Side-chain replacements in a nanobody designed against a bacterial histidine kinase

The target was a histidine kinase from Betaproteobacteria, and the sequence used may represent a single domain of it. The site combined an exposed strand edge, a neighboring helix, and nearby strands and loops bearing both charged and nonpolar side chains.

Target sequence: MAIGFYCNREVVITEPGTNVLEAAQLMRQYHVGTLVVAEKVDGIVRPKGIVTDRDLVLGVMAADLKPDTILVSDIMPDSLYTVRDEESVSETMRIMRSHGVRRILVVDWQGGLQGIVSVDDLIALLTEEMQELAKLIAREQERERATRK

The starting binder was a nanobody (VHH) of 124 residues: DVQLVESGGGLVQPGGSLRLSCAYSGSFYRLASSDWYRQAPGKERELVAGIEVPEDGGADSTNYADSVKGRFTISRDSAKNTVYLQMNSLKPEDTAVYYCNALVYARSAKILYWGQGTQVTVSS

This is the structural model for those sequences.
């Protein structure tokens, strides 16, 4: 099944000029650990970067800097990792592991932002599938008991 | 929790008309932009029409794919948090799943939402 079907389609987008205090407030308000920096060009929302709650901790708090004086663009990582919306869940996990990222952006064939996937989302998805297997086992045991005398 | 819901799809004969709606559920956010895409079976998703809402209160800006210019019109009703795609003179090649997105203001950020899609089928 394609990752585009399972990704989170609600993405909080911020500007490079957003200060870190505002970024933290957005993360708190919308219950997200990641903000996406993106721009819309010719109807396509193109991602430029991400900033995470960990980036705020390491780049600002650990550096003893004042959050209202530091911009998202000052601390966001240079690297941006994406997967195509048609990519499989399994391959998405492999890509995330190979780059050591807990979050990855999902894009279409033109690079347009479709959503975001976190490791938490993938764990939830896999847990649901494991639960279906457990129900299958329970149903099999129920049938076996019903056929014994 | 905010979701974007498409509606208005269906079966229509060539030359007919449909109006698609793209509505937000939940708390109101001020719209920055919205776009309609479509994806026909076996094809890539393509941009159909878009509307941009100027932050300074000026007139909306619209754009259209060449294949739908003069036939499709994008508009919005800010009181209803709804974007419309009026589709006239429909052709069989307009058959696709239509998706809307919306980019809405949320304080100093924007939130991008995608809908689930609505099927439009044009056949005799």
């Amino acid at each position: 099944m394609a990752i585009g079907f399972y990704c989170n389609r609600e993405v909080v987008i911020t500007e490079p000029g957003t200060n870190v205090l505002e970024a933290a407030q957005l993360m708190r308000q919308y219950h997200v650990g990641t903000l996406v920096v993106a721009e819309k060009v010719d109807g396509i929302v193109r991602p430029k970067g991400i900033v995470t709650d960990r980036d705020l901790v390491l780049g600002v708090m650990a550096a003893d800097l004042k959050p209202d004086t530091i911009l998202v663009s000052d601390i966001m990582p240079d690297s941006l990792y994406t997967v195509r919306d048609e990519e499989s869940v399994s391959e998405t996990m492999r890509i995330m592991r190979s780059h050591g990222v807990r979050r990855i952006l999902v894009v279409d064939w033109q690079g347009g932002l479709q959503g975001i996937v976190s490791v938490d989302d993938l764990i939830a998805l896999l847990t649901e599938e494991m639960q279906e297997l457990a129900k299958l086992i329970a149903r099999e045991q129920e049938r076996e008991r019903a056929t014994r005398k | 929790d905010v979701q974007l819901v498409e509606s208005g799809g269906g079966l229509v004969q060539p030359g007919g008309s449909l109006r698609l709606s793209c509505a937000y559920s939940g708390s109101f956010y001020r719209l920055a932009s919205s776009d309609w895409y479509r994806q026909a079976p076996g094809k890539e998703r393509e941009l159909v029409a878009g509307i941009e809402v100027p932050e300074d209160g000026g007139a909306d800006s619209t754009n259209y794919a060449d294949s739908v210019k003069g036939r499709f019109t994008i508009s919005r009703d800010s009181a209803k948090n709804t974007v419309y795609l009026q589709m006239n003179s429909l052709k069989p090649e307009d058959t696709a799943v239509y998706y809307c997105n919306a980019l809405v203001y949320a304080r100093s950020a924007k939130i991008l939402y995608w809908g689930q899609g609505t099927q439009v089928t044009v056949s005799s």

Residues are numbered sequentially along each chain, not by an antibody scheme. All structures and outcomes reported here were computed, and they remain plausible predictions that no measurement has verified.

In the starting model, the backbone of binder Lys110, Leu112 and Trp114, in and just beyond CDR3, paired with that of target Ile13, Val11 and Arg9. The preceding part of CDR3 lay against the target helix at Leu26, Gln29 and Tyr30, while binder Ser33, Asp35 and Glu52 gathered around target Lys40. Each trial was built on, and compared with, the best design up to that point, called the parent sequence.

Trial 1 put threonine in place of Ser34 in CDR1 and proline in place of Ser108 in CDR3, and was predicted to weaken binding. Proline rested against target Glu22 and Leu26, which serine had only grazed, but Thr34 made no lasting contact and binder Leu112 lost its packing against target Val45. Proline may have constrained the loop, although its effect was not isolated.

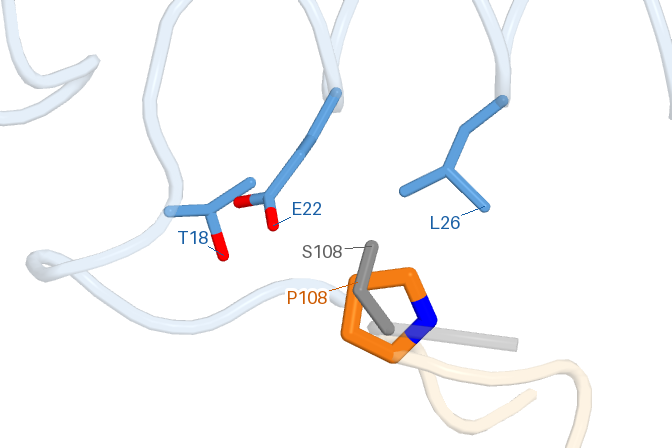
Proline (orange) in place of Ser108 (gray), with target Thr18, Glu22 and Leu26 (blue). Dashes in these pictures mark polar contacts in a single prediction; the text counts only contacts that most of the models share.

In trial 2, lysine in place of Tyr29 in CDR1, with arginine in place of Leu103 and serine in place of Ala109 in CDR3, was computed to be strongly unfavorable. In the parent sequence, Ala109 sat against target Leu26, while Tyr29 and Leu103 brushed target Tyr30 and Ile13, respectively. The variant could not be placed reliably on the target, perhaps because more polar groups suited these largely nonpolar surfaces poorly.

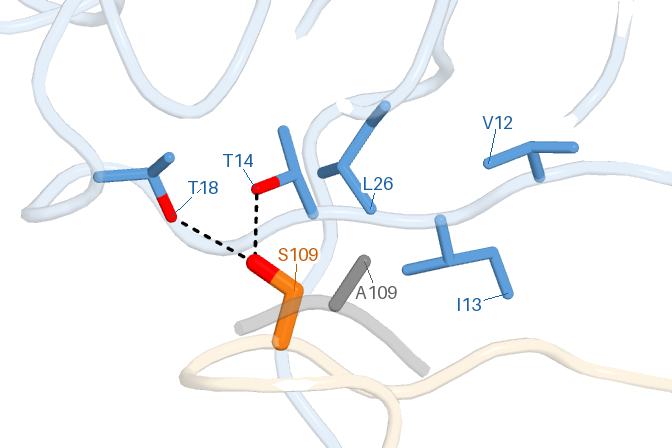
Serine in place of Ala109, with target Val12, Ile13 and Leu26.

Trial 3, with alanine in place of Ser34 and valine in place of Ile51 in CDR2, was predicted to bind worse. Binder position 34 still only skimmed target Lys40, and position 51 had no persistent contact in either form. Binder Leu47 gained packing against target Gly43, while Leu112 lost it against target Val45. The contacts at the replaced positions did not explain the result.

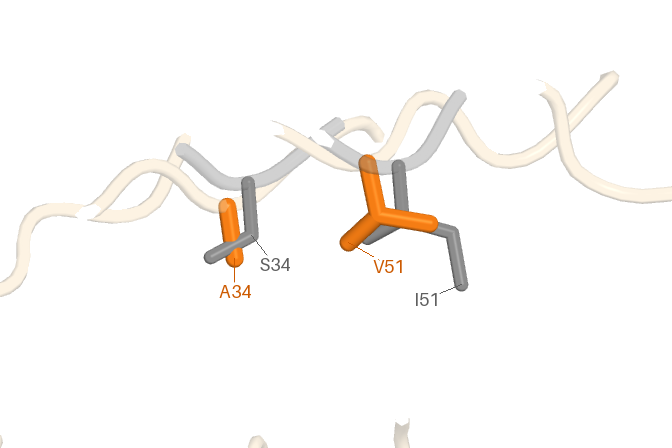
Alanine in place of Ser34 and valine in place of Ile51, with no target residue near enough to draw.

Trial 4 combined tyrosine in place of Leu103 with serine in place of Ala109, and was predicted to weaken binding greatly. No dependable complex emerged to show what became of the light contact with target Ile13 or the packing against target Leu26. Serine at 109 was shared with trial 2, suggesting, without proving, that a hydroxyl fitted poorly beside that leucine.

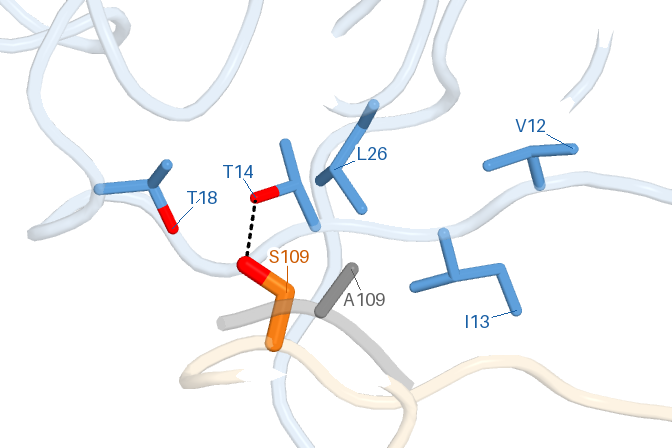
Serine in place of Ala109, shown with target Val12, Thr14, Thr18 and Leu26.

In trial 5, tyrosine in place of Arg107 and asparagine in place of Ser108 were computed to be unfavorable. The CDR3 arginine had hydrogen-bonded to target Gln29, whereas tyrosine merely lay against it. Asparagine, like serine, hardly reached target Glu22 and Leu26. The lost hydrogen bond was a plausible cost, and the starting design remained the parent sequence.

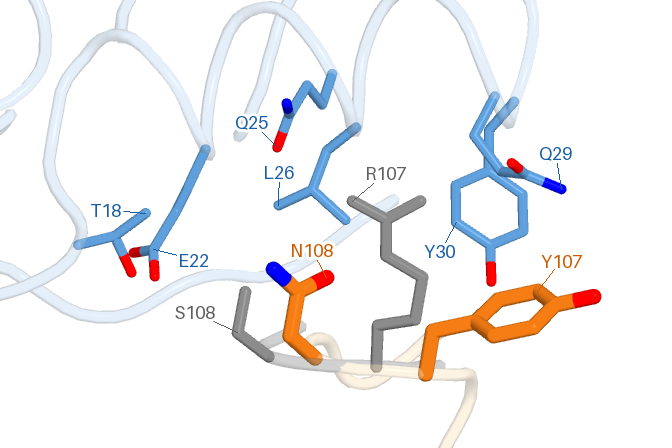
Tyrosine in place of Arg107 and asparagine in place of Ser108, with target Glu22, Leu26 and Gln29.

Trial 6 introduced aspartate in place of Glu52 in CDR2 and serine in place of Leu112 in CDR3, and was predicted to strengthen binding. The shorter acid kept the salt bridge to target Lys40. Serine gave up packing against target Val45 and Leu113 but retained the backbone hydrogen bond to target Val11, which requires no large side chain. The framework also shifted: binder Tyr37 and Arg45 lost hydrogen bonds, Glu44 came near the like charge of target Asp85 and packed against target Glu86, and Arg45 approached target Arg9. These contacts offered no clear reason for the gain. Both replacements were carried forward.

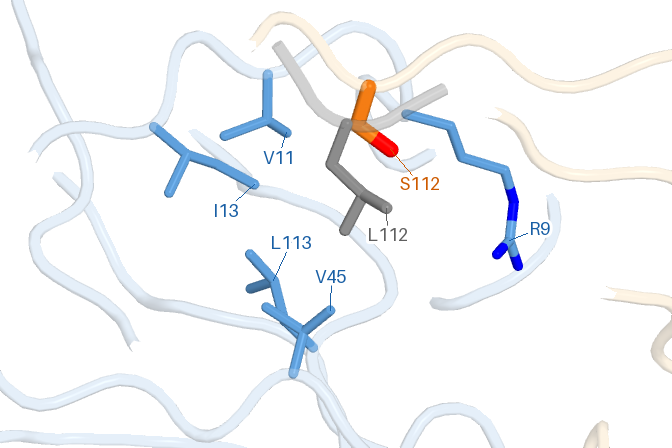
Serine in place of Leu112, with target Val11, Val45 and Leu113.

Trial 7, carrying valine in place of Ala106, histidine in place of Ser108 and lysine in place of Tyr113, all in CDR3, was predicted to bind far worse. Val106 added a backbone hydrogen bond to target Tyr30, and Lys113 a salt bridge to target Glu10. However, the hydrogen bond that Ser108 made to target Glu22 in the new parent sequence disappeared, as did the hold of binder Arg107 on target Gln25, Leu26 and Gln29. The losses along the helix apparently outweighed the additions.

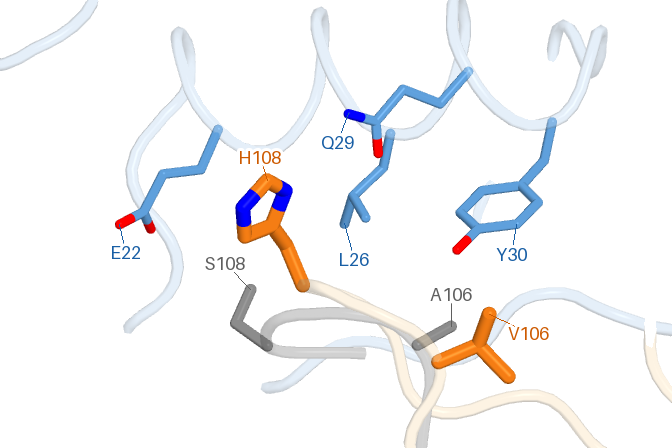
Histidine in place of Ser108 and valine in place of Ala106, with target Glu22, Leu26, Gln29 and Tyr30.

In trial 8, alanine in place of Ser33 in CDR1, leucine in place of Arg107 and glycine in place of Ser108 were computed to be highly unfavorable. The binding arrangement became uncertain. None of the new residues had a side chain able to reproduce the old hydrogen bonds, from Ser33 to target Lys40, Arg107 to target Gln25 and Gln29, and Ser108 to target Glu22, which probably contributed.

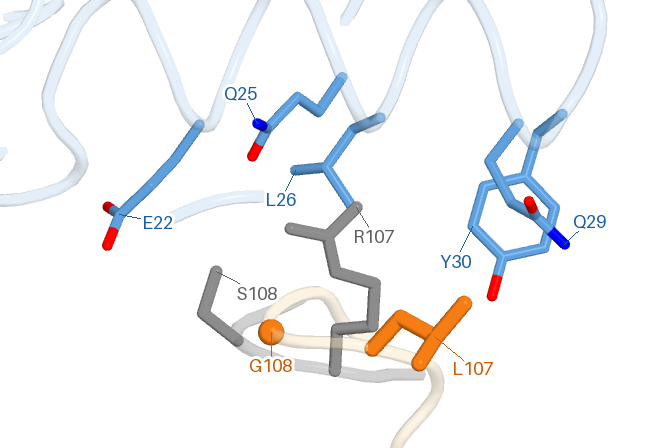
Leucine in place of Arg107 and glycine in place of Ser108, with target Glu22, Gln25 and Gln29.

Trial 9 put valine in place of Ala106 and leucine in place of Ser112, and was predicted to weaken binding substantially. Both positions kept their contacts, with target Tyr30 and Val11, respectively, but leucine did not recover its earlier packing. Binder Lys110 gained a salt bridge to target Glu15, while Arg107 let go of target Gln25 and Leu26. Because Arg107 also lost contacts in trial 7, the branched valine may have disturbed its neighbor.

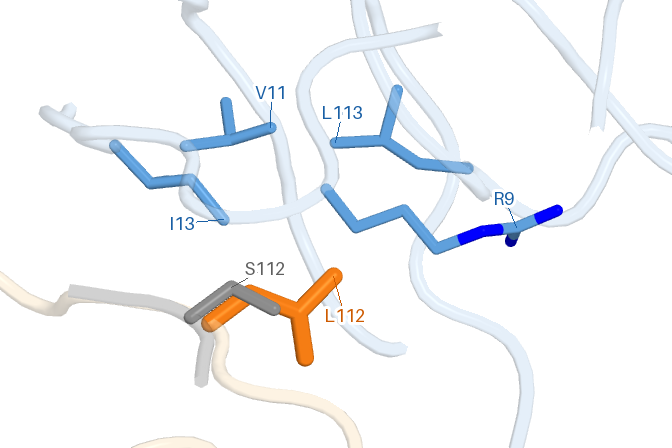
Leucine in place of Ser112, with target Arg9, Val11, Ile13 and Leu113.

With proline in place of Ala106, tyrosine in place of Arg107 and histidine in place of Ala109, trial 10 was predicted to bind much worse. The model settled on no trustworthy complex. Rings had replaced the small alanines against target Tyr30 and Leu26, and the arginine that bonded to the target glutamines was gone, so crowding and lost hydrogen bonds were both possible causes.

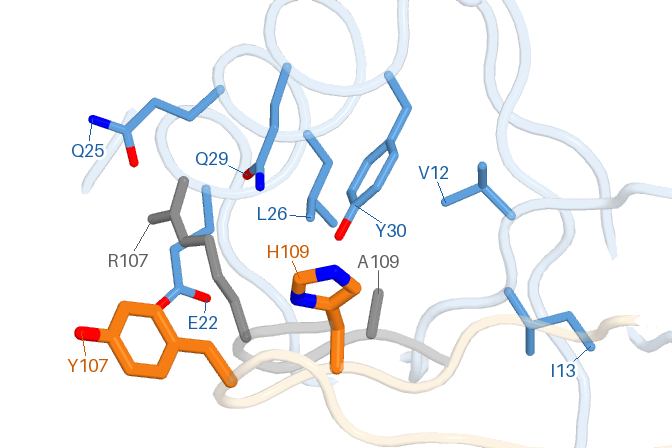
Histidine in place of Ala109 and tyrosine in place of Arg107, with target Gln25, Leu26, Gln29 and Tyr30.

In trial 11, valine in place of Asp35 in CDR1, glycine in place of Arg107 and proline in place of Ser112 were computed to be very unfavorable. No reliable placement was found, but chemistry suggested several costs. Valine could not form the aspartate's salt bridge to target Lys40, glycine had no side chain to reach the helix, and proline lacked the amide hydrogen that backbone pairing with target Val11 might need.

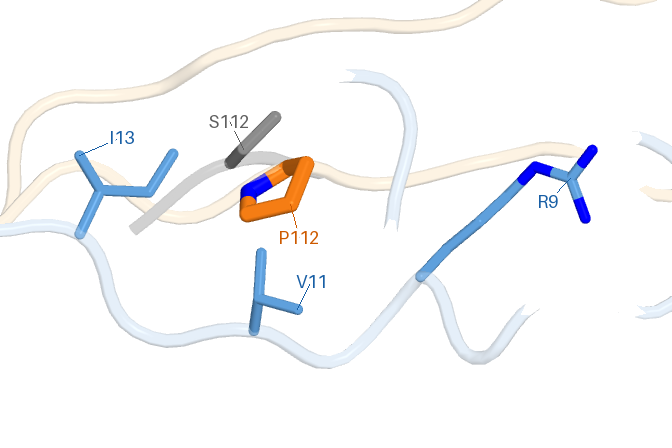
Proline in place of Ser112, with target Arg9, Val11 and Ile13.

Trial 12 combined valine in place of Asp35, isoleucine in place of Ala109 and tyrosine in place of Lys110, and was predicted to weaken binding sharply. The binder's position was again unresolved. A charged partner of target Lys40 had been removed, and bulk added where CDR3 met target Leu26 and paired with target Ile13. Any of these changes could have been responsible.

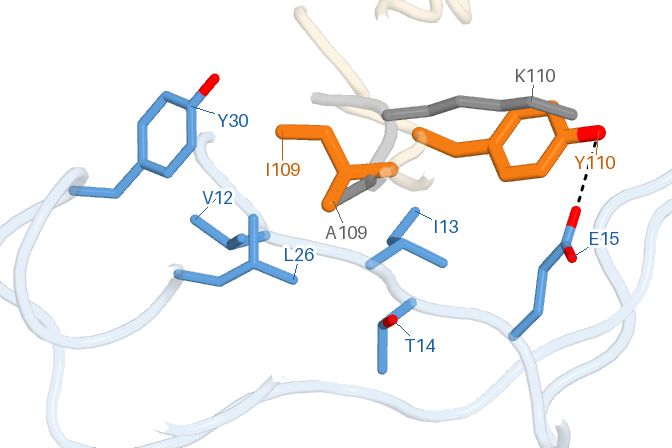
Tyrosine in place of Lys110 and isoleucine in place of Ala109, with target Ile13, Glu15 and Leu26.

Trial 13, with aspartate in place of Tyr29, phenylalanine in place of Ser33 and tyrosine in place of Leu103, was predicted to bind better. Phe33 gave up the serine's hydrogen bond to target Lys40 but still lay against that residue and also reached target Val45. Tyr103 packed against target Ile13 and Val45, which leucine had only brushed. Position 29 had no stable contact before or after. Binder Asp52 gained packing against target Lys40, and Lys110 gained packing against target Ile13 and a salt bridge to target Glu15. The aromatic rings probably covered the nonpolar patch more fully, and the tolerance of Tyr103 here cast further suspicion on Ser109 in trial 4. All three replacements entered the parent sequence.

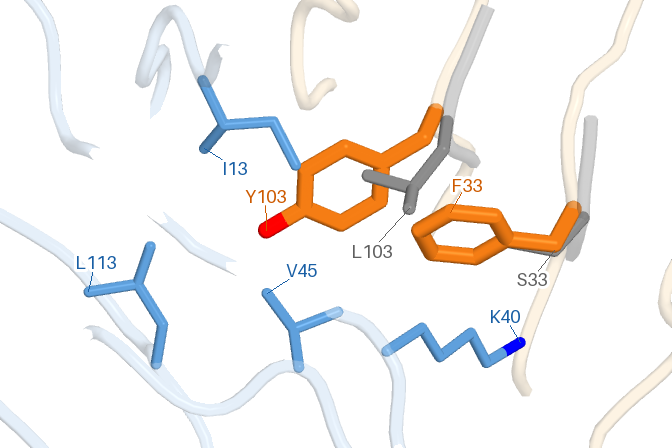
Tyrosine in place of Leu103 and phenylalanine in place of Ser33, with target Ile13, Lys40 and Val45.

In trial 14, leucine in place of Ala109 and valine in place of Ile111 in CDR3 were computed to be unfavorable. Leucine extended the contact with target Leu26 to target Val12, Thr14, Tyr30 and Leu35. The shorter valine kept target Val12 but no longer reached Tyr30, and binder Arg107 lost its hydrogen bond to target Gln25. Broader packing at one position seemed not to repay the losses beside it.

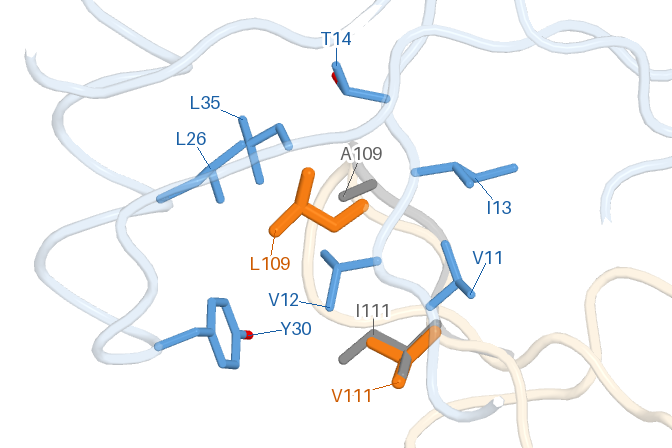
Leucine in place of Ala109 and valine in place of Ile111, with target Val12, Leu26, Tyr30 and Leu35.

Trial 15 introduced glycine in place of Asp52, leucine in place of Tyr103 and glycine in place of Arg107, and was predicted to bind far worse. Neither glycine stayed in contact, so the salt bridge from position 52 to target Lys40 and the hydrogen bonds to target Gln25 and Gln29 vanished. Leu103 still met target Ile13, but neither it nor Phe33 packed against target Val45. Several parts of the interface were eroded at once, which may explain the size of the effect.

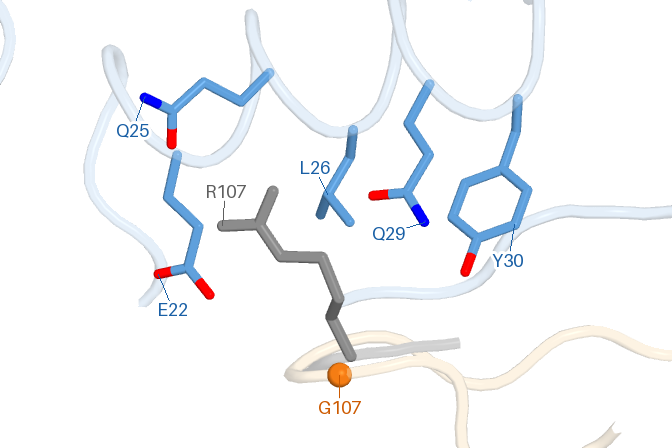
Glycine in place of Arg107, with target Gln25, Leu26 and Gln29.

In trial 16, serine in place of Phe33, leucine in place of Tyr103 and lysine in place of Arg107 were predicted to weaken binding. Serine recovered its hydrogen bond to target Lys40, but packing over target Ile13 and Val45 largely disappeared. Lysine bonded to target Gln29 without engaging Gln25 or Leu26, suggesting that positive charge alone did not reproduce the broader hydrogen-bonding group of arginine.

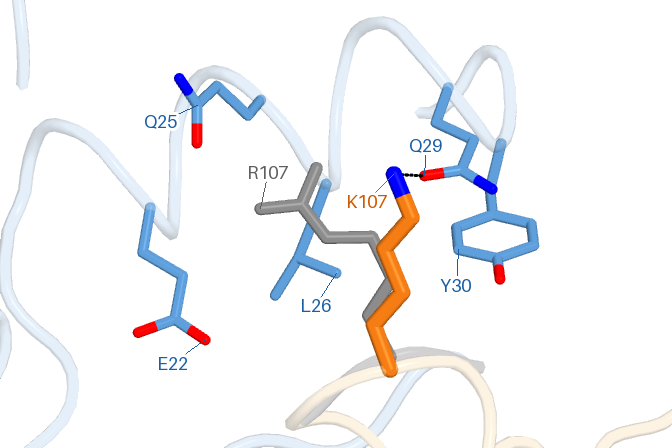
Lysine in place of Arg107, with target Gln25, Leu26 and Gln29.

Trial 17 put leucine in place of Phe33, isoleucine in place of Asp52 and proline in place of Ser112, and was computed to be strongly unfavorable. No convincing complex was obtained. The replacements removed an aromatic ring from target Val45 and an acid from target Lys40, and proline, as in trial 11, may have interrupted pairing with target Val11. The parent sequence was retained.

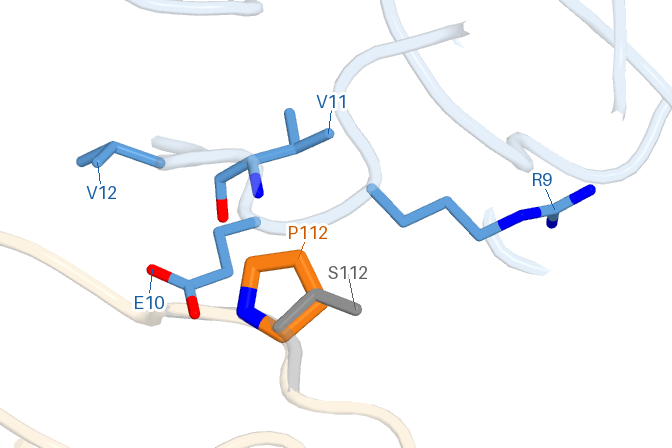
Proline in place of Ser112, overlaid on the pose of the parent sequence, with target Arg9, Glu10, Val11 and Val12.

The best design overall came from trial 13 and was predicted to bind far better than the start, with a confidently modelled interface. It differed from the start by carrying Asp29, Phe33, Asp52, Tyr103 and Ser112.

Final sequence: DVQLVESGGGLVQPGGSLRLSCAYSGSFDRLAFSDWYRQAPGKERELVAGIDVPEDGGADSTNYADSVKGRFTISRDSAKNTVYLQMNSLKPEDTAVYYCNAYVYARSAKISYWGQGTQVTVSS

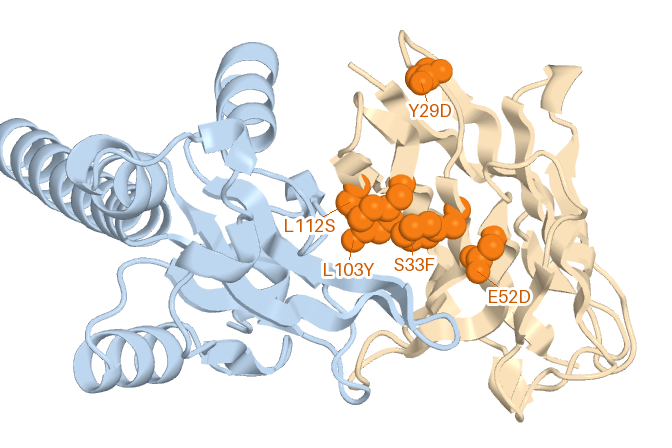
The whole final complex, with the target pale blue, the binder pale orange and side chains that differ from the start as orange spheres.

Because every trial combined replacements, the preferences of individual positions are inferences. The predictions favored aspartates at binder positions 35 and 52 to pair with target Lys40, and aromatic side chains at 33 and 103 to cover the patch around target Ile13 and Val45. Along the target strand, they favored intact backbone pairing from binder positions 110 and 112, with Lys110 also reaching target Glu15 and a small serine sufficing at 112. Against the helix, they favored binder Arg107 for target Gln25 and Gln29, Ser108 for target Glu22, alanines at 106 and 109 for target Tyr30 and Leu26, and Ile111 for target Val12 and Tyr30. The framework supplied an untested salt bridge from binder Glu44 to target Arg84.

The predictions disfavored designs that removed either acid facing target Lys40, replaced binder Arg107, introduced proline into CDR3, or put larger or polar side chains at binder positions 106 and 109. New contacts did not compensate when the existing hydrogen bonds to the target helix were lost.